# Tuning a minibinder against MioC

The target is the MioC protein from Gammaproteobacteria.

Target sequence: MEIDLIVGSMMGAAEYVADELEQDLIDKHQVTQHLDADLEELATDGSHIWLVCTSTHGAGDFPDNIQPFVDQLKTQSPDLSQLKYGIIALGSSQYDTFCQAGRNMDKLLTELGAKRIGKRLEIDAEEQPVPEDSALEWLPGWRDELEA

Starting binder: MTKEELKELFNYYADLIFTNPGEVTPDSRAAMRAVYKELAHRGYIVEVMKEWKEANRPLARAAQQ

This is the structural model for those sequences.
């Protein structure tokens, strides 16, 4: 399958997670990472699967590198009814806005008609200081649903 | 690079990202992500992140991860 790995990262944690996930996925799938995702360059017709891996910045904001992509989704309101996606959210439970960027992305994609594969993964830096371990633990279950 | 040199770079870029975001360039972001990856690969990222957060409590409130 064609997988677009869309990455929102302030300090590099989400990017490191994305790199680890790609190394697992490439045995059966074509993976393209997007650090500066542009909606106009992404397939929305269901020929590609989106996997969004994003941290949360500040009081629940998206990382600066993915915010333009979020703005495109809100402004253009594309019909995503053929799209399947997954969400990996990084955050900290010390904040009221724990994983809010990933939660907001999940809500936005669902509102645009997309179907989430599996459950949204939320990685808490307070409980899981090595986020790639949690992501790699989650990935087999997500792959089973994707590949089914 | 030594562990201490990587920690100094981490601290520099983390401070820049959260103190002066308007001065951050694509090159600065790429450099920070590279430093993060190297610290993670060597097994120091948890220690370095914890130390930065303790030394910079006001800035750390903006960094969920």
């Amino acid at each position: 399958m064609e997988i677009d790995l869309i990455v929102g990262s302030m300090m590099g944690a989400a990017e490191y997670v994305a790199d680890e996930l790609e190394q697992d996925l490439i045995d059966k799938h074509q993976v393209t990472q997007h650090l500066d995702a542009d909606l106009e360059e992404l397939a929305t017709d269901g020929s590609h699967i989106w996997l969004v891996c994003t941290s949360t910045h500040g009081a629940g904001d998206f990382p600066d590198n993915i915010q333009p992509f979020v703005d495109q989704l809100k402004t253009q309101s594309p019909d995503l009814s053929q799209l399947k996606y997954g969400i990996i959210a990084l955050g900290s439970s010390q904040y009221d806005t724990f994983c809010q960027a990933g939660r907001n992305m999940d809500k936005l994609l669902t509102e645009l008609g997309a179907k989430r594969i599996g459950k949204r993964l939320e990685i808490d830096a307070e409980e899981q200081p090595v986020p790639e371990d949690s992501a790699l633990e989650w990935l087999p279950g997500w792959r089973d649903e994707l590949e089914a | 690079m030594t562990k201490e040199e990587l920690k100094e770079l981490f601290n520099y870029y983390a401070d820049l990202i959260f103190t002066n975001p308007g001065e951050v360039t694509p090159d600065s972001r790429a450099a920070m992500r590279a430093v993060y990856k190297e610290l993670a690969h060597r097994g120091y990222i948890v220690e370095v992140m914890k130390e930065w957060k303790e030394a910079n409590r006001p800035l750390a409130r903006a960094a969920q991860q």

All structures and binding outcomes here are computed predictions, with no affinity measurements behind them.

## Step 1. How would R33N change the interaction with the target?

It would weaken it, according to the prediction. Arg33, in the binder's second helix, lies against the target's Glu15 and forms a salt bridge with it. Asparagine is shorter and neutral, so it probably cannot replace that pairing. The variant has no reliable bound structure, and the starting design remains the baseline.

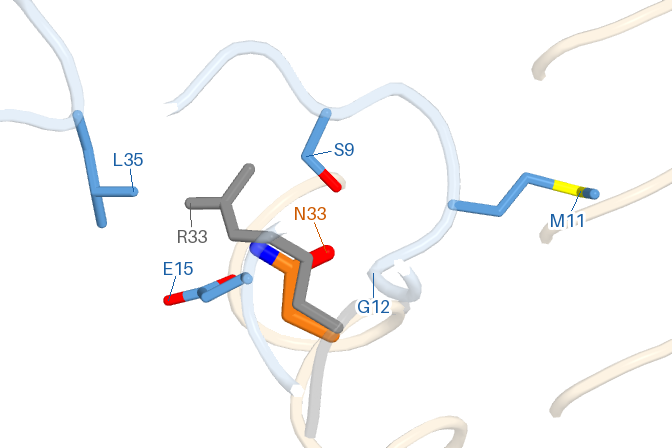
R33N overlaid on the baseline near target Gly12 and Glu15, with the old side chain gray, the new one orange and target residues blue. Each close-up shows one of several predicted models, with close polar atoms joined by dashes; the text follows the consensus of the predictions, so the two can differ.

## Step 2. Can A62E + Q64R be regarded as beneficial?

No, the pair is predicted to be detrimental. In the binder's tail, Ala62 makes a backbone hydrogen bond with target Gly58. Binder Gln64 nestles against target Thr56, Gly91 and Tyr95 and hydrogen-bonds to Ser92, Thr97 and Cys99. Arginine may fit that polar site poorly, but the variant's placement is uncertain and either swap could be responsible.

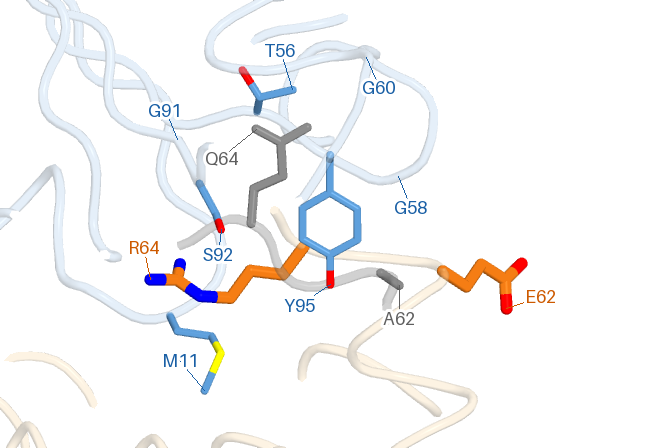
A62E + Q64R with target Thr56, Gly58, Ser92 and Tyr95.

## Step 3. After F18I + R29M + R61F, does binding go down?

Yes, predicted binding falls sharply. Binder Phe18, in the first helix, rests on target Met11 and His57. Binder Arg29 pairs with target Asp64, and the backbone of binder Arg61 hydrogen-bonds to target Tyr95. Losing an aromatic ring and two positive charges could hurt in several ways, and no dependable complex emerges to distinguish them.

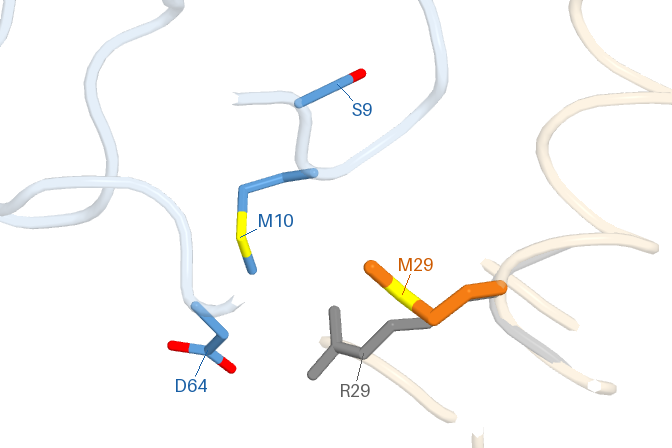
R29M overlaid on the baseline beside target Ser9, Met10 and Asp64.

## Step 4. M32H: keep or toss?

Toss; computed binding worsens. Met32, in the binder's second helix, leans on target Met11, a contact between flexible, greasy side chains. Histidine is stiffer and more polar and may not settle there in this sequence, though the variant's position is too uncertain to tell.

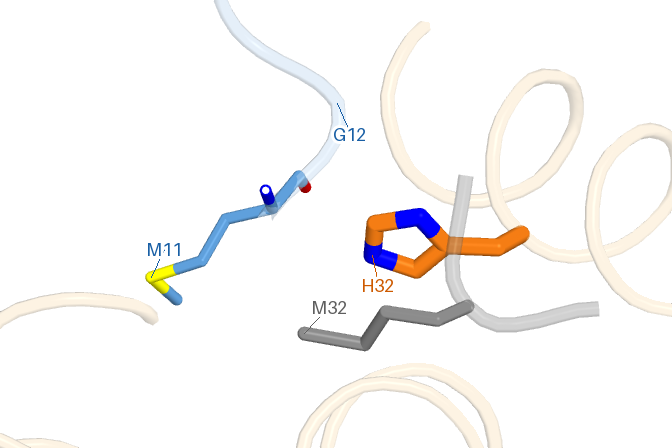
M32H beside target Met11 and Gly12.

## Step 5. How would M49F + R61K + Q64R change the interaction?

It is expected to weaken it greatly. Met49, in the binder's third helix, also presses on target Met11, where a rigid ring might crowd it. R61K preserves charge, while Q64R again removes the tail's well-connected glutamine. Both variants with arginine there fare poorly, but neither tests it alone or gives a trustworthy complex.

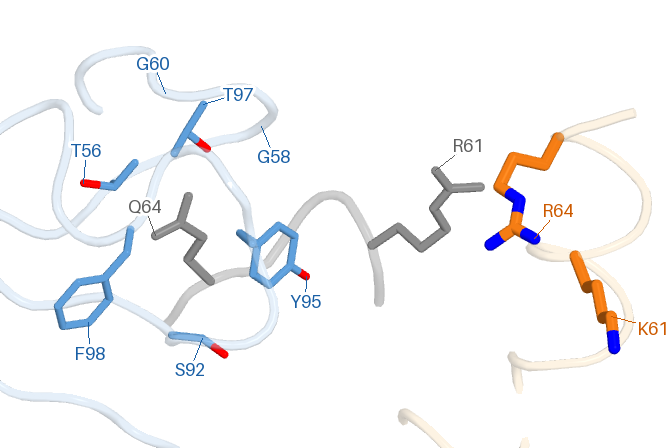
Q64R and R61K overlaid on the baseline near target Thr56, Tyr95 and Thr97.

## Step 6. Can M32E + Q64Y + Q65D be regarded as beneficial?

No, the set is predicted to be highly detrimental, leaving no clear binding arrangement. Binder Met32 touches target Met11, and binder Gln65 lies on target Leu90, Gly91 and Ala125. Acidic side chains seem poor partners for these nonpolar patches on an already acidic protein. Tyrosine is also unlikely to reproduce the hydrogen bonds of binder Gln64.

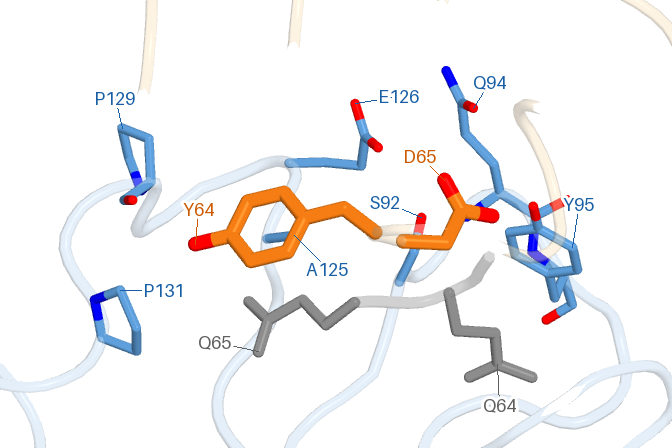
Q64Y and Q65D overlaid on the baseline near target Ser92, Tyr95 and Ala125.

## Step 7. After A40V + A60G + A62L, does binding go down?

No, predicted binding goes up instead, and this becomes the baseline. Binder Val40 contacts target Tyr16 as alanine did, perhaps more snugly. In the tail, Leu62 retains the backbone bond to target Gly58, while Gly60 gives up alanine's bond to target Tyr95.

Elsewhere, binder Arg33 gains a salt bridge to target Asp19, binder Trp52 meets target Met11, and binder Arg29 hydrogen-bonds to the backbone of target Ser9. The interface seems to resettle, and no single swap can take the credit.

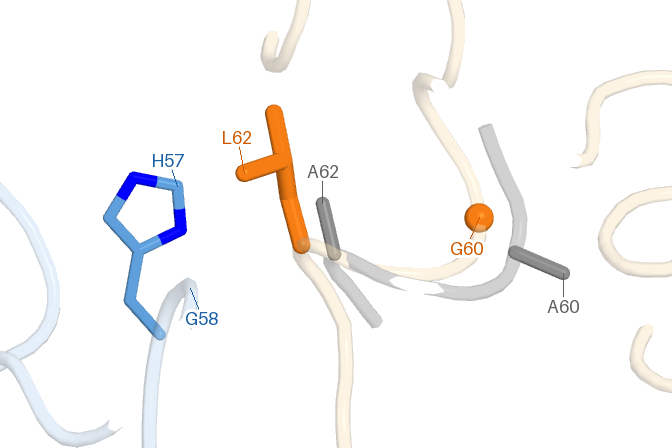
A62L and A60G beside target His57 and Gly58.

## Step 8. R33Y + R61A + A63V: keep or toss?

Toss; modelled binding is much worse, with no convincing docked structure. In the baseline, binder Arg61 has no consistent target contact, and binder Ala63 only grazes target Met11, Thr56 and Tyr95. Binder Arg33, however, bridges target Glu15 and Asp19. Given step 1, losing its charge is the likeliest problem.

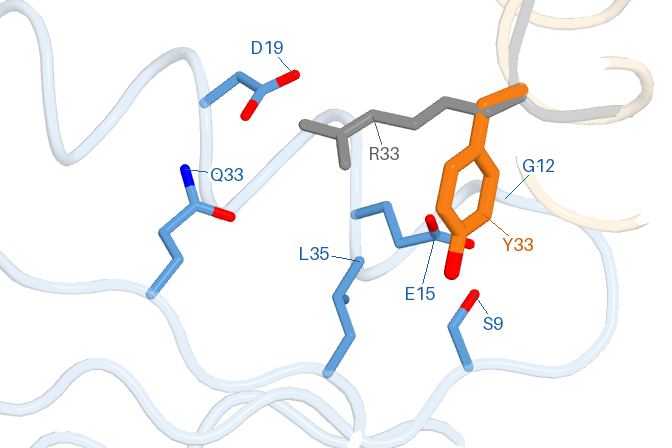
R33Y overlaid on the baseline near target Glu15, Asp19 and Gln33.

## Step 9. How would V40M change the interaction?

It would weaken it in the model. Binder Met40 keeps valine's contact with target Tyr16 and also reaches Pro131. Binder Arg29 trades target Ser9 for Asp64, and binder Ala63 bonds to target Tyr95. But binder Arg33 loses target Asp19, and binder Phe18 loses target Met10. The longer side chain may nudge the helices out of place, so Val40 stays.

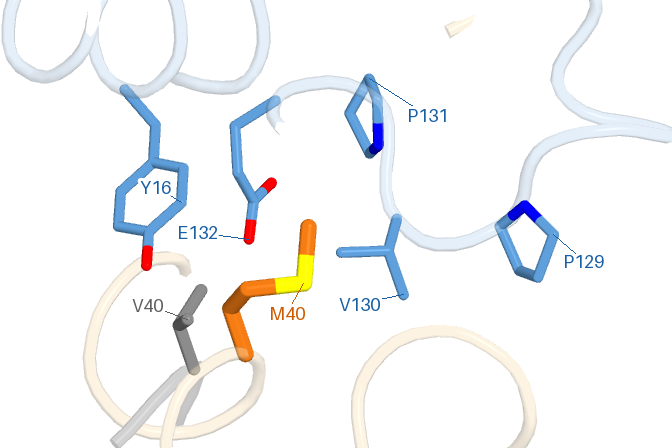
V40M with target Tyr16, Pro129 and Pro131.

## Step 10. Can Q65L be regarded as beneficial?

No, it is predicted to be about neutral, so the baseline stands. At the binder's tip, leucine keeps glutamine's contacts with target Leu90 and Ala125, drops Gly91 and adds a backbone hydrogen bond to Ser55. Binder Phe10 gains target Met11, while binder Phe18 loses target Met10 and Met11. The changes may cancel, and glutamine's amide appears dispensable here.

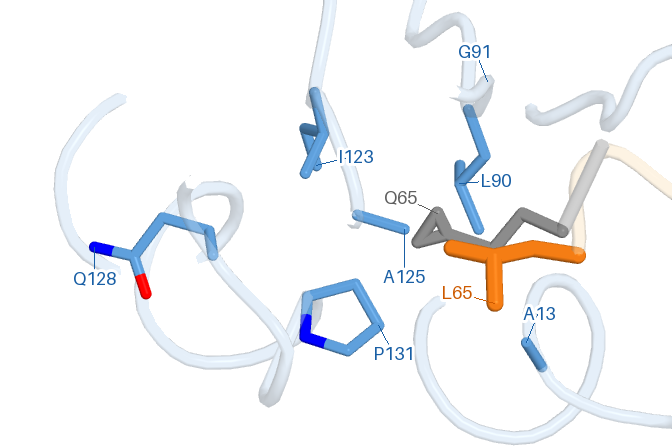
Q65L with target Leu90, Gly91 and Ala125.

## Step 11. After Y36M, does binding go down?

Yes, the prediction shows a steep drop and no well-defined complex. Tyr36, in the binder's second helix, covers target Gly12, Ala13 and Tyr16. Those small glycine and alanine residues leave room for a broad, flat ring, which a slender methionine probably cannot fill.

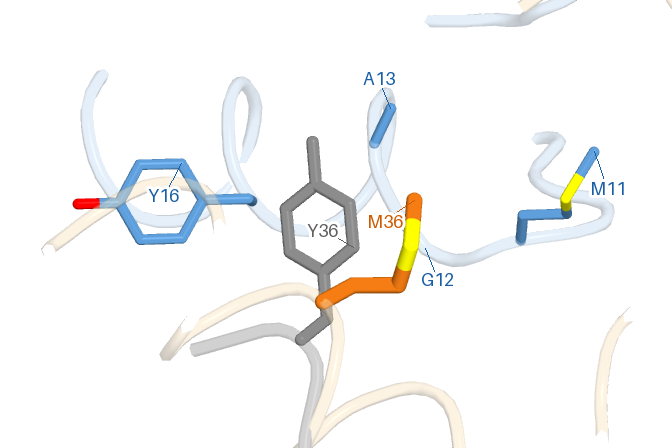
Y36M with target Gly12, Ala13 and Tyr16.

## Step 12. F10I + Y36F + K37F: keep or toss?

Toss; expected binding worsens greatly. Binder Phe10 only brushes target Met11, and Y36F keeps the ring but removes its hydroxyl. Binder Lys37 lies along target Tyr16 and pairs with Asp19, a salt bridge phenylalanine cannot make. That loss is a plausible cause, but with the complex unresolved, the other swaps remain suspects.

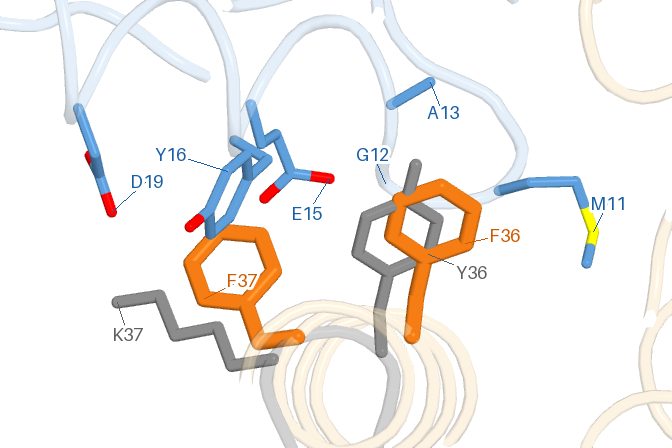
Y36F and K37F near target Gly12, Tyr16 and Asp19.

## Step 13. How would M32H change the interaction on this baseline?

It would strengthen it, the model predicts, and the swap is carried forward. Where methionine simply touched target Met11, binder His32 hydrogen-bonds to that residue's backbone. Binder Phe10 and Ala14 now pack against Met11 too. Binder Arg33 gains a hydrogen bond to target Gln33, while binder Arg29 loses its bond to target Ser9.

The same swap lost in step 4, and only A40V + A60G + A62L separates the two backgrounds. Hydrogen bonds need precise geometry, so those swaps may have brought histidine into line with its partner.

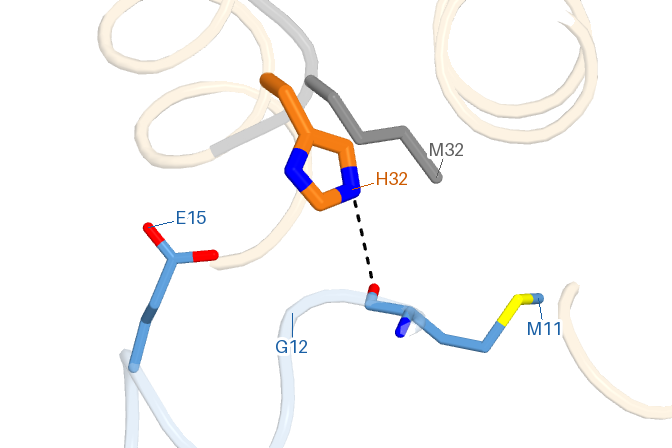
M32H with target Met11, Gly12 and Glu15.

## Step 14. Can H32M + V46R + A55K be regarded as beneficial?

No, it is computed to be severely detrimental, and the binder has no dependable placement. H32M removes the new hydrogen bond. In the binder's third helix, Val46 rests on target Pro129, a nonpolar contact that probably suits a long, charged arginine poorly. Binder Ala55 has no regular target partner, so lysine's role is unclear.

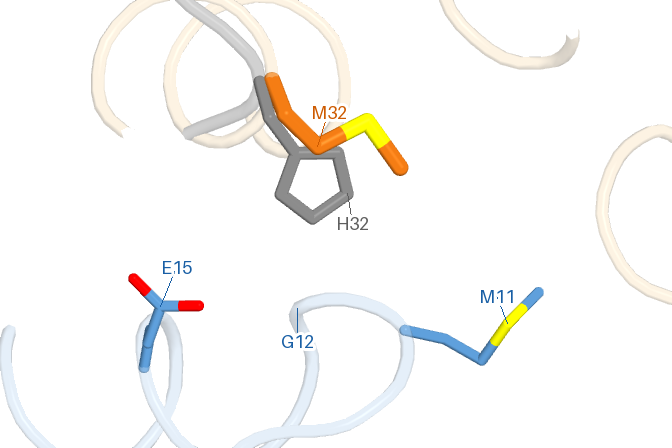
H32M overlaid on the baseline beside target Met11, Gly12 and Glu15.

## Step 15. After T19N + H32M + V40A, does binding go down?

Yes, it goes down in the prediction. Binder position 19 makes no lasting target contact either way. Binder Met32 returns to packing on target Met11 without the hydrogen bond, and binder Ala40 still touches target Tyr16. Binder Ala14, Phe18 and Arg33 lose target Met11, Met10 and Gln33, respectively. This fits a benefit from histidine and valine without separating their effects.

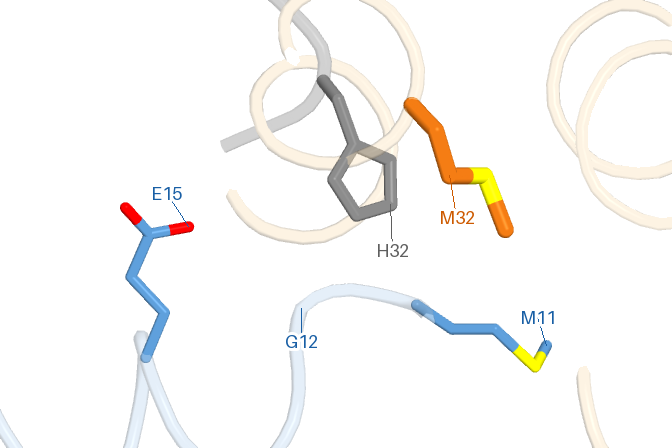
H32M near target Met11, Gly12 and Glu15.

## Step 16. Y36R + V46I + Q65M: keep or toss?

Toss; predicted binding deteriorates badly, and no credible complex remains. V46I is a modest change beside target Pro129, and binder position 65 has already tolerated a nonpolar leucine. Suspicion falls mainly on losing binder Tyr36, which now spans target Met11, Gly12, Ala13 and Tyr16.

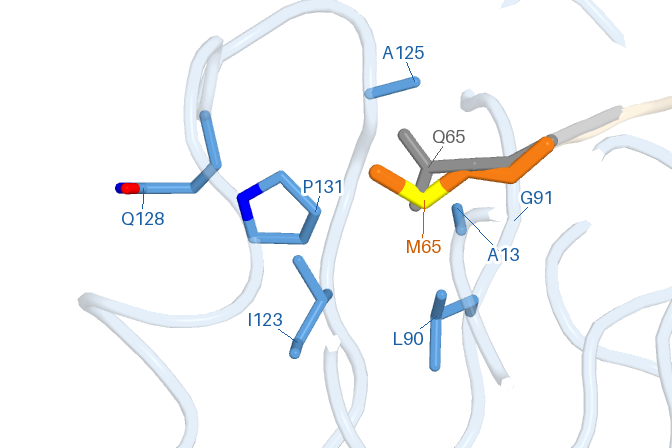
Q65M with target Leu90, Gly91 and Ala125.

## Step 17. How would I17K + R29E change the interaction?

It is predicted to weaken it substantially. Binder Ile17 lightly touches target Met10, and binder Arg29 now lies against target Leu35. Lysine puts a charge beside a greasy side chain, while glutamate may be repelled by nearby target acids such as Glu15. Without a reliable structure, both explanations are tentative.

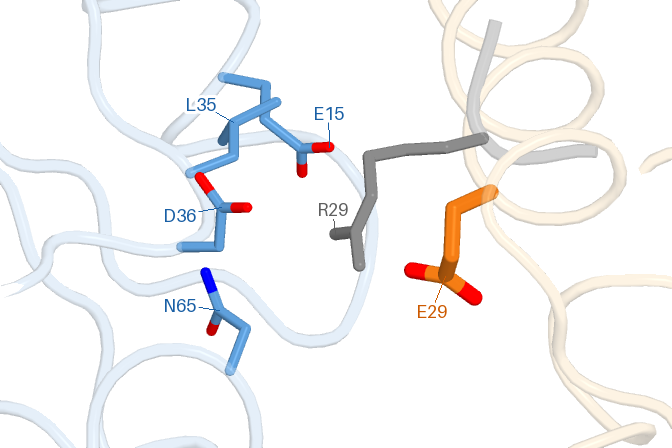
R29E near target Glu15, Leu35 and Asp36.

## Step 18. Can F10P be regarded as beneficial?

No, the model rates it strongly detrimental and cannot place the binder with confidence. Binder Phe10 packs against target Met11 from the first helix. Proline removes that ring and cannot donate the backbone hydrogen bond a helix needs, so it may damage both contact and fold.

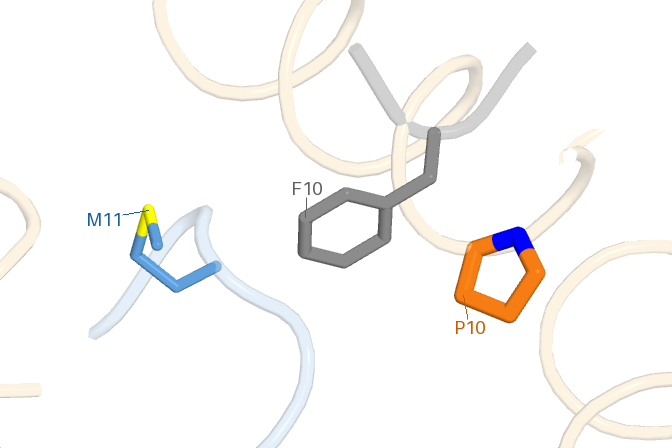
F10P beside target Met11.

## Step 19. After H41R + A63V, does binding go down?

No, predicted binding rises greatly, and both swaps are kept. Binder Ala63 touched target Met11 and made a backbone hydrogen bond to Tyr95. Valine gives up that bond but packs against both Met10 and Met11. Binder Arg57 also gains target Tyr95, and binder Gln65 reaches target Pro131.

Binder position 41 has no persistent contact before or after, though arginine's charge may favor this acidic target, so the credit cannot be divided. A63V also appeared in step 8, where the accompanying swaps may have masked any benefit.

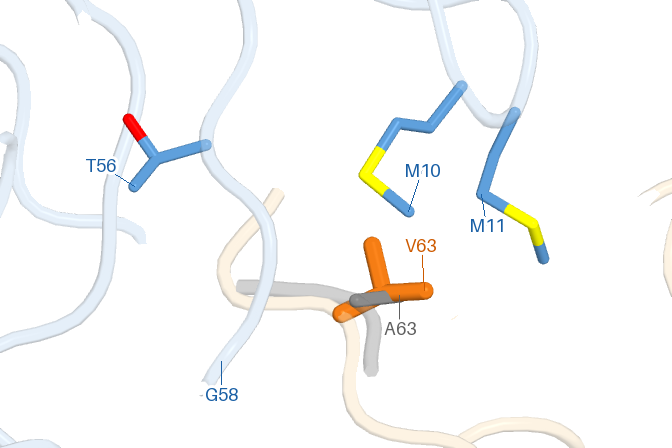
A63V with target Met10, Met11, Thr56 and Gly58.

## What this target wants from a binder

The best design comes from step 19 and carries M32H + A40V + H41R + A60G + A62L + A63V. Its modelled interface is confident, and its predicted binding is far better than the starting design's.

Final binder: MTKEELKELFNYYADLIFTNPGEVTPDSRAAHRAVYKELVRRGYIVEVMKEWKEANRPLGRLVQQ

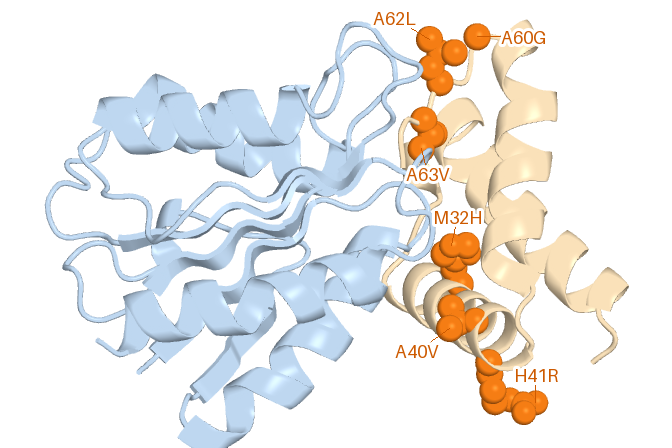
The final complex, with the target pale blue, the binder pale orange and side chains that differ from the start as orange spheres.

The predictions favor a nonpolar cradle for target Met10 and Met11, built from binder Phe10, Ala14, Ile17, Phe18, Met49, Trp52 and Val63. Binder His32 adds a hydrogen bond to the Met11 backbone, but helps only after the step 7 swaps.

Along the binder's second helix, they favor tyrosine at 36, covering target Gly12, Ala13 and Tyr16, and a compact valine at 40. Positive side chains at binder positions 29, 33 and 37 meet target Glu15 and Asp19. In the third helix, Val46 supplies a small nonpolar partner for target Pro129.

In the tail, the modelled grip comes from the backbone of binder Leu62 meeting target Gly58, and from binder Gln64 hydrogen-bonding to target Thr56, His57, Ser92, Thr97 and Cys99. Binder position 65 accepts glutamine or leucine.

The predictions argue against removing the binder's Arg33 or Tyr36, lengthening position 40 to methionine, or putting proline at 10. Replacing binder Gln64 or adding acidic residues at the interface also looks unfavorable, though that evidence comes only from combined swaps.